# A Nanobody Interface with Blue-Light-Activated Histidine Kinase 1

The target is blue-light-activated histidine kinase 1 from Pseudomonadota.

Target sequence, possibly a single domain: MVTSLTDDQLRSLLETEEQDMSVVFSDPNVPDNPMIFVSDEFERQTGYTSAEAVGRNCRFLQGPETNPFAIEAIRQGLKAQTRFTIDVLNYRKDGMPFMNRLRIRPIIDGDGRLIFFAGAQNPV

Starting nanobody, numbered sequentially rather than by an antibody scheme: DVQLQASGGGSVQAGGSLRLSCVASQNISDFYLVGWYRQVPGSQRERVALILGPLILYAGSVEGRFTISRDNAKNSIYLQMNNLKPEDSAVYYCRARNYYDYWGQGTQVTVSS

Modelled complex:
């Protein structure tokens, strides 16, 4: 069954503390867990537009100095489908690095099925 | 290399309808993302409607008025636009993505009040 959603319906999945943050949703049920939504603050913080980001896995923000242990920890957290927080080095579109305090949580439907991940990002 | 050709734009009075078509130069049935964006001069492209695997996303401003569909047999992506408003005036671009990201050249939609 095809699910139809609007940006407002996606925003309704945000927790209170996420409302004005850089937030992405990704869909692990699509190959390579691509981002399906990015907030206005994501665009401001990263320099990438929604058109450039949606459809891609958020790893494209990583770069040569990103700690491989952080990358592996993200992979394990996603596999475990748990809430977790990790600092990961990301790069803006202009190439400037920033340390991203990334908080990831699963979004689970009423039947216990994983539908999205939410990622909230806070430069530190 | 995939080429996308967008068409179906034009001028219409507010309240009218248009149907946009985007034809791909090769089979796109395994593309997990297809959709439509629009752009007004001086602004960035904004998402209008996407099919992303089993998910369809609409901009809130077009919900209930626009319907995206695809016809894999015709390698085509469609946008049915009903109850058009002047704020819908823009160049509409189709997009298709598998491993690579492809964009059409755009088709102008102008809605007069």
């Amino acid at each position: 069954m095809v699910t139809s959603l609007t940006d407002d319906q996606l925003r309704s999945l945000l927790e209170t503390e996420e409302q004005d943050m850089s937030v992405v949703f990704s869909d692990p049920n699509v190959p390579d867990n691509p981002m399906i939504f990015v907030s206005d603050e994501f665009e401001r913080q990263t320099g990438y537009t929604s058109a450039e980001a949606v459809g891609r896995n958020c790893r494209f923000l990583q770069g040569p100095e990103t700690n491989p242990f952080a990358i592996e920890a993200i992979r394990q957290g996603l596999k475990a489908q748990t809430r977790f927080t990790i600092d990961v080095l990301n790069y803006r579109k202009d190439g400037m690095p920033f340390m991203n305090r990334l908080r990831i949580r699963p979004i689970i439907d009423g039947d216990g099925r994983l539908i999205f991940f939410a990622g909230a990002q806070n430069p530190v | 290399d995939v080429q996308l050709q967008a068409s179906g734009g034009g001028s219409v009075q507010a309240g009218g309808s248009l149907r946009l078509s985007c034809v791909a130069s090769q089979n796109i049935s395994d593309f997990y993302l297809v959709g439509w964006y629009r752009q007004v001069p001086g602004s960035q492209r904004e998402r209008v409607a996407l099919i992303l695997g089993p998910l369809i996303l609409y901009a809130g401003s077009v919900e209930g008025r626009f319907t995206i569909s695809r016809d894999n047999a015709k390698n085509s992506i469609y946008l049915q636009m009903n109850n058009l408003k002047p704020e819908d005036s823009a160049v509409y671009y189709c997009r298709a993505r598998n491993y690579y990201d492809y964009w059409g050249q755009g088709t102008q939609v102008t809605v007069s009040s």

All structures and binding effects described here are predicted by computation, and none has been measured.

## CDR1 and the CDR2 strand

The first round makes the substitution Y32Q in CDR1, where the tyrosine rests against target V30 and hydrogen-bonds to the backbone of target G55. The variant ranks about level with the starting design, which remains the incumbent. Glutamine keeps the V30 contact without the hydrogen bond, suggesting that neither the bond nor the ring contributes much.

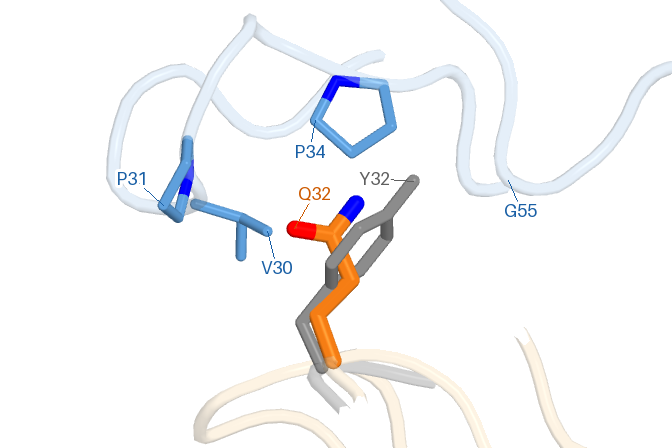
Y32Q is shown with the old side chain in gray, the new one in orange, and target V30, P31, P34 and G55 in blue. The close-ups each come from a single predicted structure, whose polar contacts are dashed; the text goes by what most predictions agree on, which may be fewer bonds.

Round 2 combines Y32F/Y58A/R95H. Besides Y32, it alters Y58 in CDR2, whose backbone pairs with target L5 and D7, and R95 in CDR3, which hydrogen-bonds to the backbone of target A51 and V54. The combination scores below the incumbent. No reliable bound arrangement emerges, and the loss cannot be assigned to any one substitution.

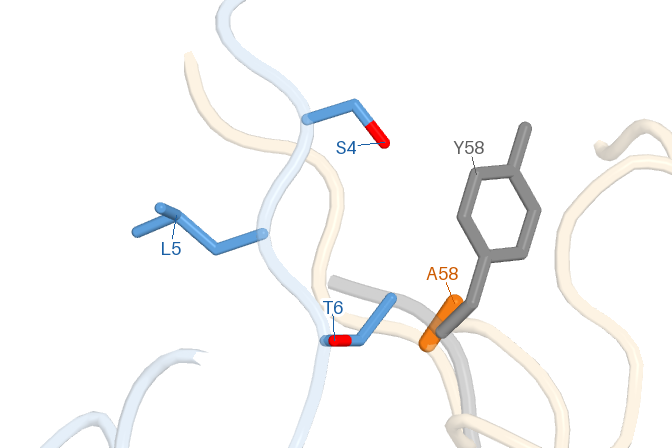
Y58A is shown beside target S4, L5 and T6.

In round 3, L57E replaces a CDR2 leucine that lies against target L5 and I36. It is predicted to diminish binding sharply. The nanobody can no longer be placed with confidence, plausibly because a carboxylate would have to shed water to sit among these nonpolar side chains.

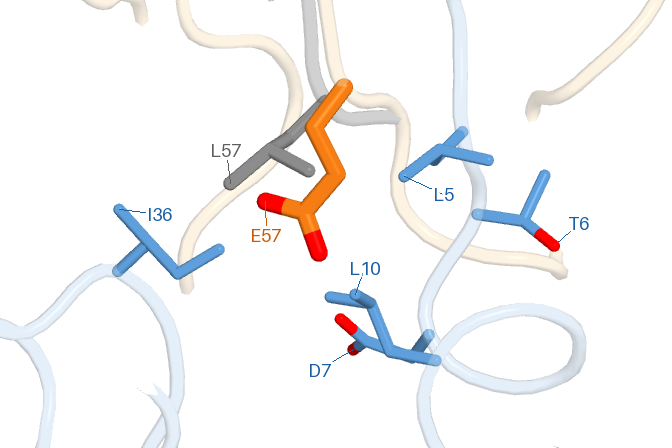
L57E is laid onto the earlier design's pose, near target L5, T6, D7, L10 and I36.

Round 4 tries L52D/G53L/I56Q in CDR2. L52 contacts target V30 and I36, G53 grazes V30, and I56 lies against target V2 and S4 while pairing its backbone with target T3 and L5. The variant ranks far lower, and its binding geometry is uncertain. Charge beside a hydrophobic patch and crowding at the former glycine are both possible causes, but neither is isolated.

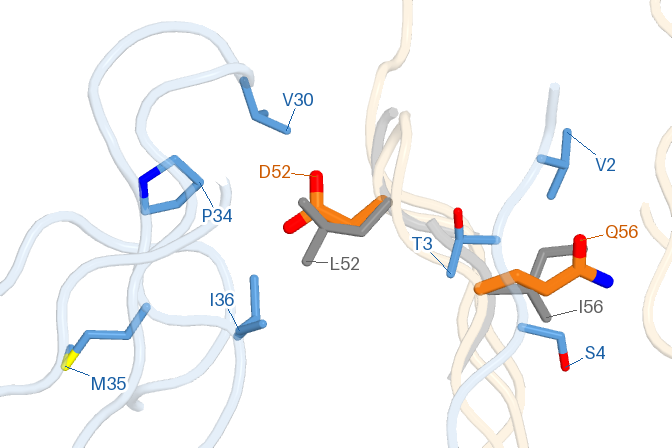
L52D and I56Q are overlaid on the earlier design's pose, with target residues including V2, S4, V30 and I36.

Round 5 changes only the leucine touching target V30 and I36, through L52T. This design scores far above the incumbent and replaces it. Threonine retains only the I36 contact, while binder L57 shifts from target I36 to T6. A compact, β-branched residue may suit the local backbone, although the contacts do not explain so large a gain.

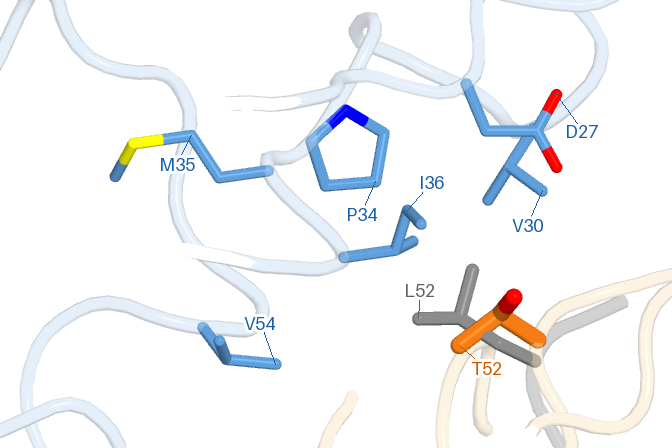
L52T is shown among target D27, V30, P34, M35, I36 and V54.

## The CDR2 turn and the target's loops

Round 6 introduces G53S where glycine only brushes target V30. The ranking is essentially unchanged, and the incumbent stays. Serine makes glancing contact with target N29 and V30, so a small side chain appears to fit without adding much.

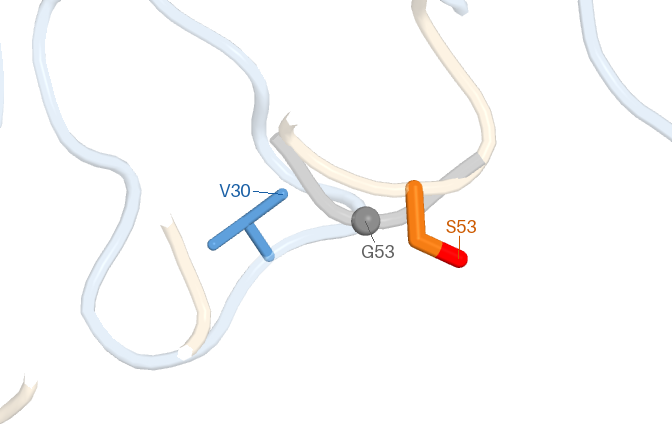
G53S is shown next to target V30.

In round 7, R95L replaces the arginine that hydrogen-bonds to the backbone of target A51 and V54. The design ranks far lower and yields no dependable pose. A leucine side chain cannot donate hydrogen bonds to backbone carbonyls, which is a likely reason.

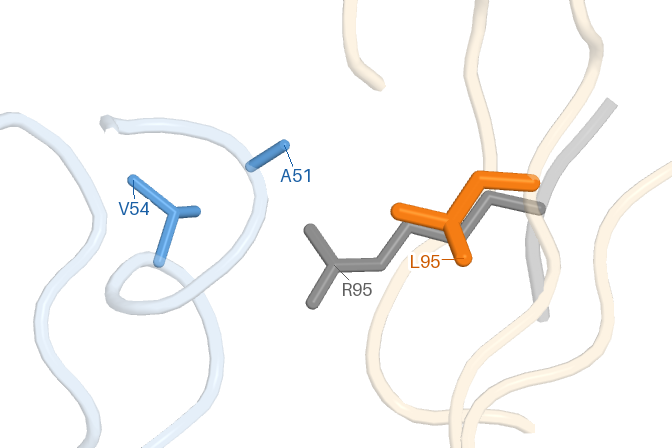
R95L is shown with target A51 and V54.

Round 8 tests P54N at a proline whose backbone hydrogen-bonds to that of target T3. The substitution is predicted to boost binding, and it joins L52T in the incumbent. Asparagine makes the same bond, so the contacts offer no explanation. Removing the proline ring may let the turn settle more comfortably.

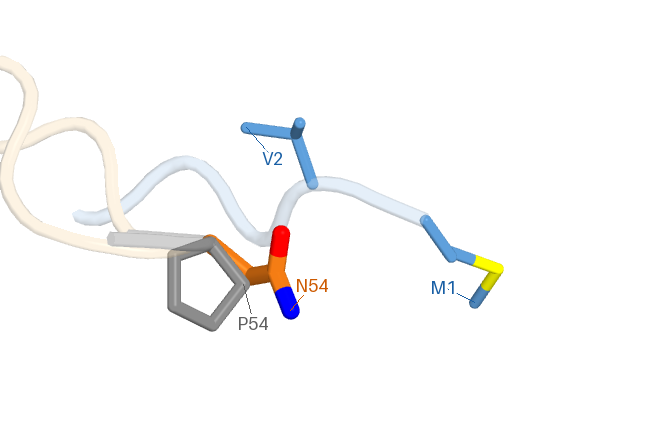
P54N is shown near target M1 and V2.

Round 9 applies Y32V to a tyrosine that now leans on target V30 and P31. The variant scores on a par with the incumbent and is not adopted. Valine merely skims target V30, P34 and G55, again suggesting that the aromatic ring is dispensable.

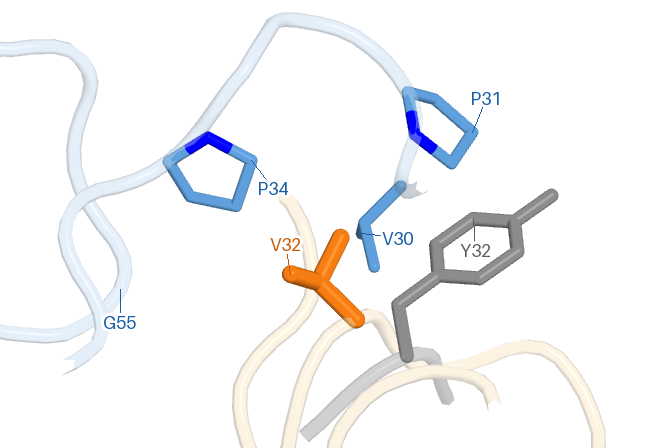
Y32V is shown facing target V30, P31, P34 and G55.

Round 10 brings together Y32V/G53S/R97Y. Y32 and G53 both border target V30, while R97 in CDR3 rests on target G55, bonds to its backbone and sits near the like charge of target R56. The combination ranks higher, and all three substitutions enter the incumbent.

Y97 now lies against target G55 and R56, V32 meets target P34, and S53 makes only light contacts. Elsewhere, binder N54 gains packing and a hydrogen bond with target D27, binder Q44 bonds to target E43, and binder T52 leaves target I36. Relief of charge repulsion is a plausible reason, since Y32V and G53S were each neutral alone. R97Y is not tested by itself, however, so the gain belongs to the set.

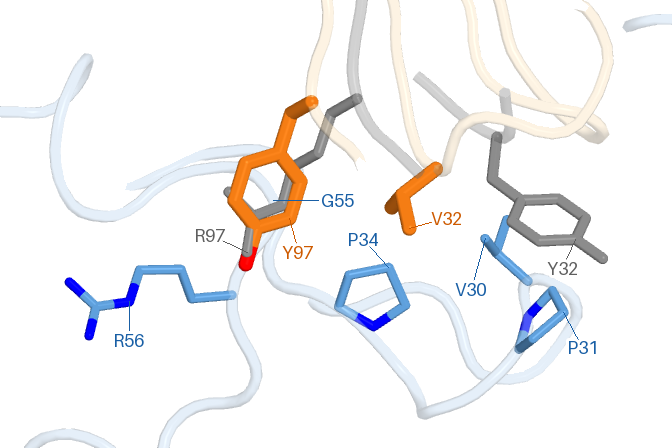
Y32V and R97Y are shown with target V30, P31, P34, G55 and R56.

Round 11 makes S53D/Y58L/Y97R. The serine skirts target V2 and N29 through P31, Y58 pairs with the backbone of target L5 and D7, and Y97 covers target G55 and R56. The result scores below the incumbent. L58 preserves the backbone pairing, D53 just reaches target V2, and R97 recovers its bond to target G55 along with its proximity to R56. Among other shifts, binder L33 loses target V54 and binder Q44 loses its bond to target E43. Renewed repulsion may contribute, though the three effects cannot be separated.

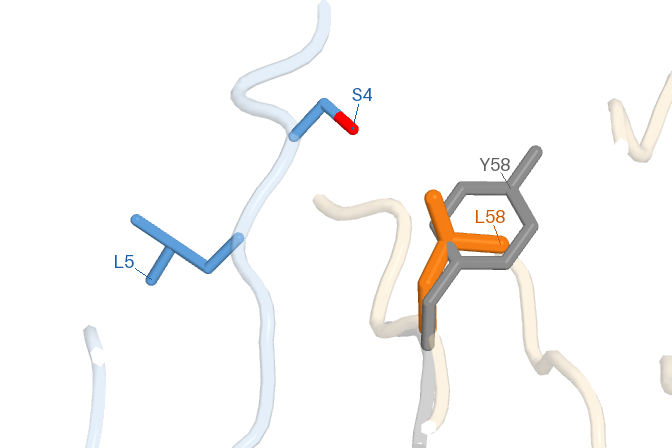
Y58L is shown alongside target S4 and L5.

In round 12, N54T alters the asparagine that pairs with the backbone of target T3 and both touches and hydrogen-bonds to target D27. Predicted binding hardly moves, so asparagine stays. Threonine keeps both bonds and packs against target N29 and V30 instead, suggesting that either small polar residue can serve.

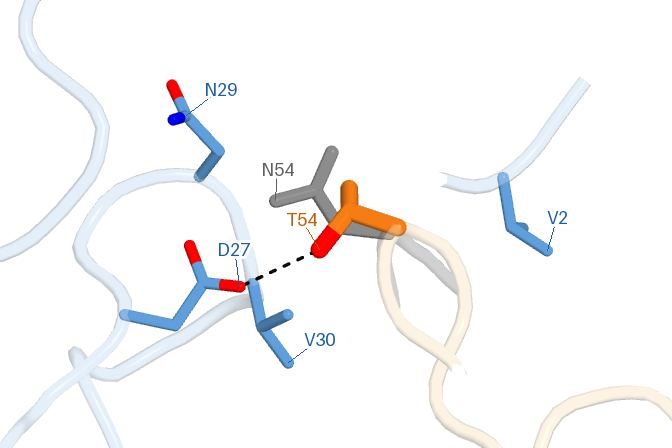
N54T is shown amid target V2, D27, N29 and V30.

## The hydrophobic strand face and CDR3

Round 13 uses I56V to shorten the side chain lying on target V2 and S4. The two designs rank about equally, and the incumbent is retained. Valine holds S4 and the backbone bonds to target T3 and L5, while the V2 contact and the bond from binder Q44 to target E43 disappear. Strand pairing probably matters more here than the extra carbon.

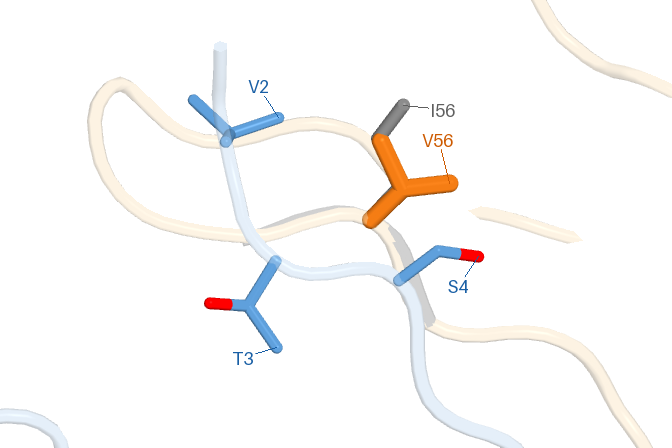
I56V is shown against target V2, T3 and S4.

Round 14 combines V32A/L55K/R95V. V32 touches target P34, L55 nestles among target L5, I36 and F116, and R95 bonds to the backbone of target A51 and V54. Together they are predicted to diminish binding greatly. K55 reaches target D27, I115 and F116, forming a salt bridge with D27 and a hydrogen bond to the I115 backbone. Meanwhile A32 only grazes target V30, V95 has no persistent partner, and binder L57 loses target I36. The new polar contacts apparently cannot repay the lost packing and arginine bonds, though no single cause is isolated.

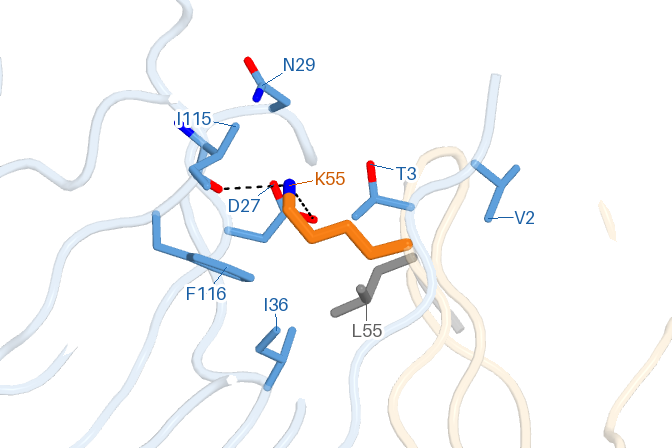
L55K is shown with target residues including D27, I36, I115 and F116.

Round 15 tries L55F/I56L/D101E. L55 contacts target L5, I36 and F116, I56 lies on target V2 and S4, and D101 in CDR3 scarcely reaches target A51. This variant scores far below the incumbent. L56 and E101 reproduce the earlier contacts, but F55 keeps only F116 and adds target T3, and binder L57 again loses target I36. The rigid ring may fit the hydrophobic cluster poorly, although the other substitutions could share responsibility.

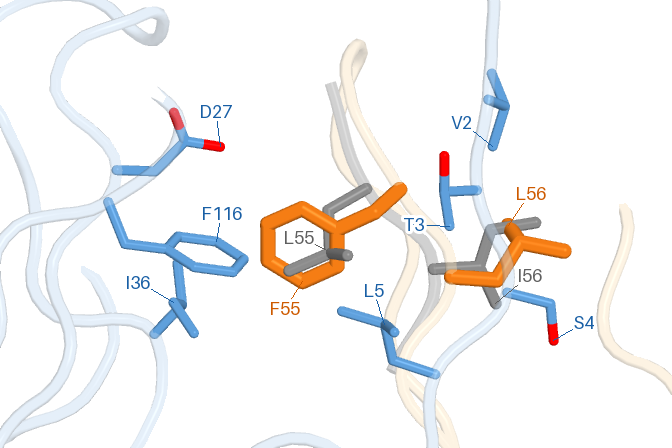
L55F and I56L are shown with target residues including V2, T3, S4, L5, I36 and F116.

In round 16, L57A trims the leucine that now contacts target L5, T6, L10 and I36. The design ranks far lower. Alanine makes only faint contact with L5, and binder L55 also loses target I36. Taken with L57E, this suggests that the site needs nonpolar bulk, and that avoiding charge is not enough.

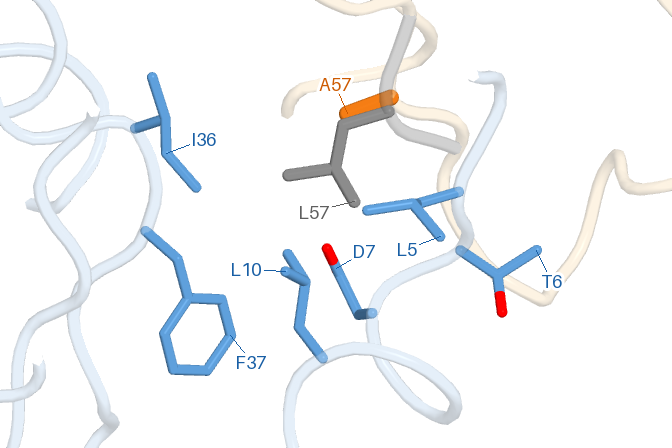
L57A is shown near target L5, T6, D7, L10, I36 and F37.

Round 17 places a neutral amide, through R95Q, where arginine bonds to the backbone of target A51 and V54. The substitution is predicted to diminish binding severely. Glutamine comes into only slight contact with those residues and forms neither bond. As with leucine, the likely deficit is arginine's long reach and its hydrogen-bonding guanidinium group.

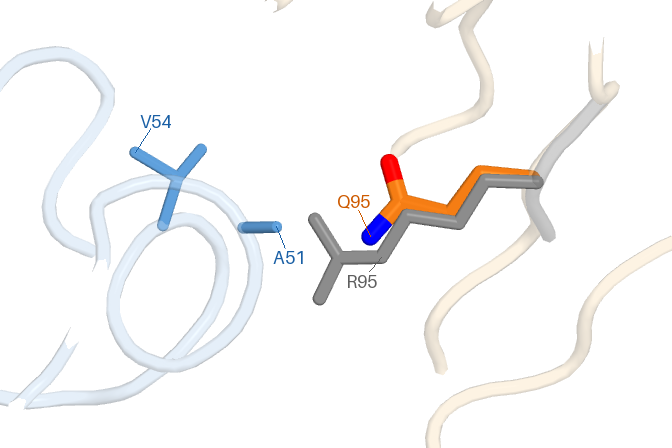
R95Q is shown opposite target A51 and V54.

## The interface as a whole

The best design is the incumbent from round 10. It carries Y32V/L52T/G53S/P54N/R97Y, ranks far higher than the start and has a confidently predicted interface.

Final sequence: DVQLQASGGGSVQAGGSLRLSCVASQNISDFVLVGWYRQVPGSQRERVALITSNLILYAGSVEGRFTISRDNAKNSIYLQMNNLKPEDSAVYYCRAYNYYDYWGQGTQVTVSS

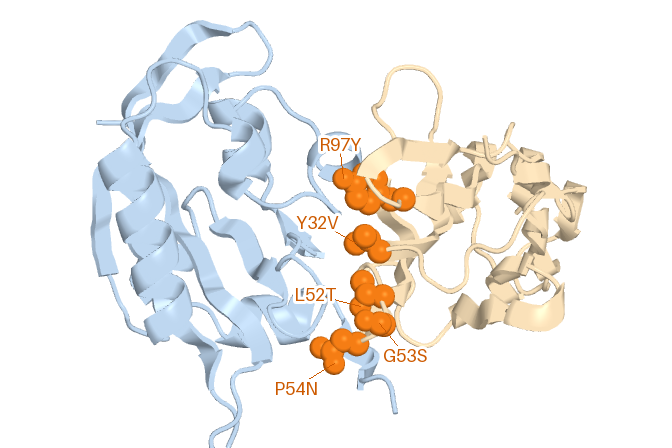
The final complex is shown with the target in pale blue, the binder in pale orange and the side chains that differ from the start as orange spheres.

The predictions favor a CDR2 whose backbone, at positions 54, 56 and 58, pairs with target T3, L5 and D7, while leucines at 55 and 57 cover the hydrophobic face around target L5 and I36. They also favor arginine at binder position 95, reaching the backbone of target A51 and V54. The framework contacts, including the salt bridge from binder R47 to target D7, are retained but untested.

Around this core, the preferred binder has threonine at 52, asparagine or threonine at 54, and isoleucine or valine at 56. Position 32 is permissive, and 53 accepts glycine or serine. Tyrosine at 97 is favored beside target R56, at least together with binder V32 and S53. The predictions argue most directly against shrinking or charging binder L57 and against replacing R95. On the weaker evidence of combined substitutions, they also discourage lysine or phenylalanine at 55 and acidic residues at 52 or 53.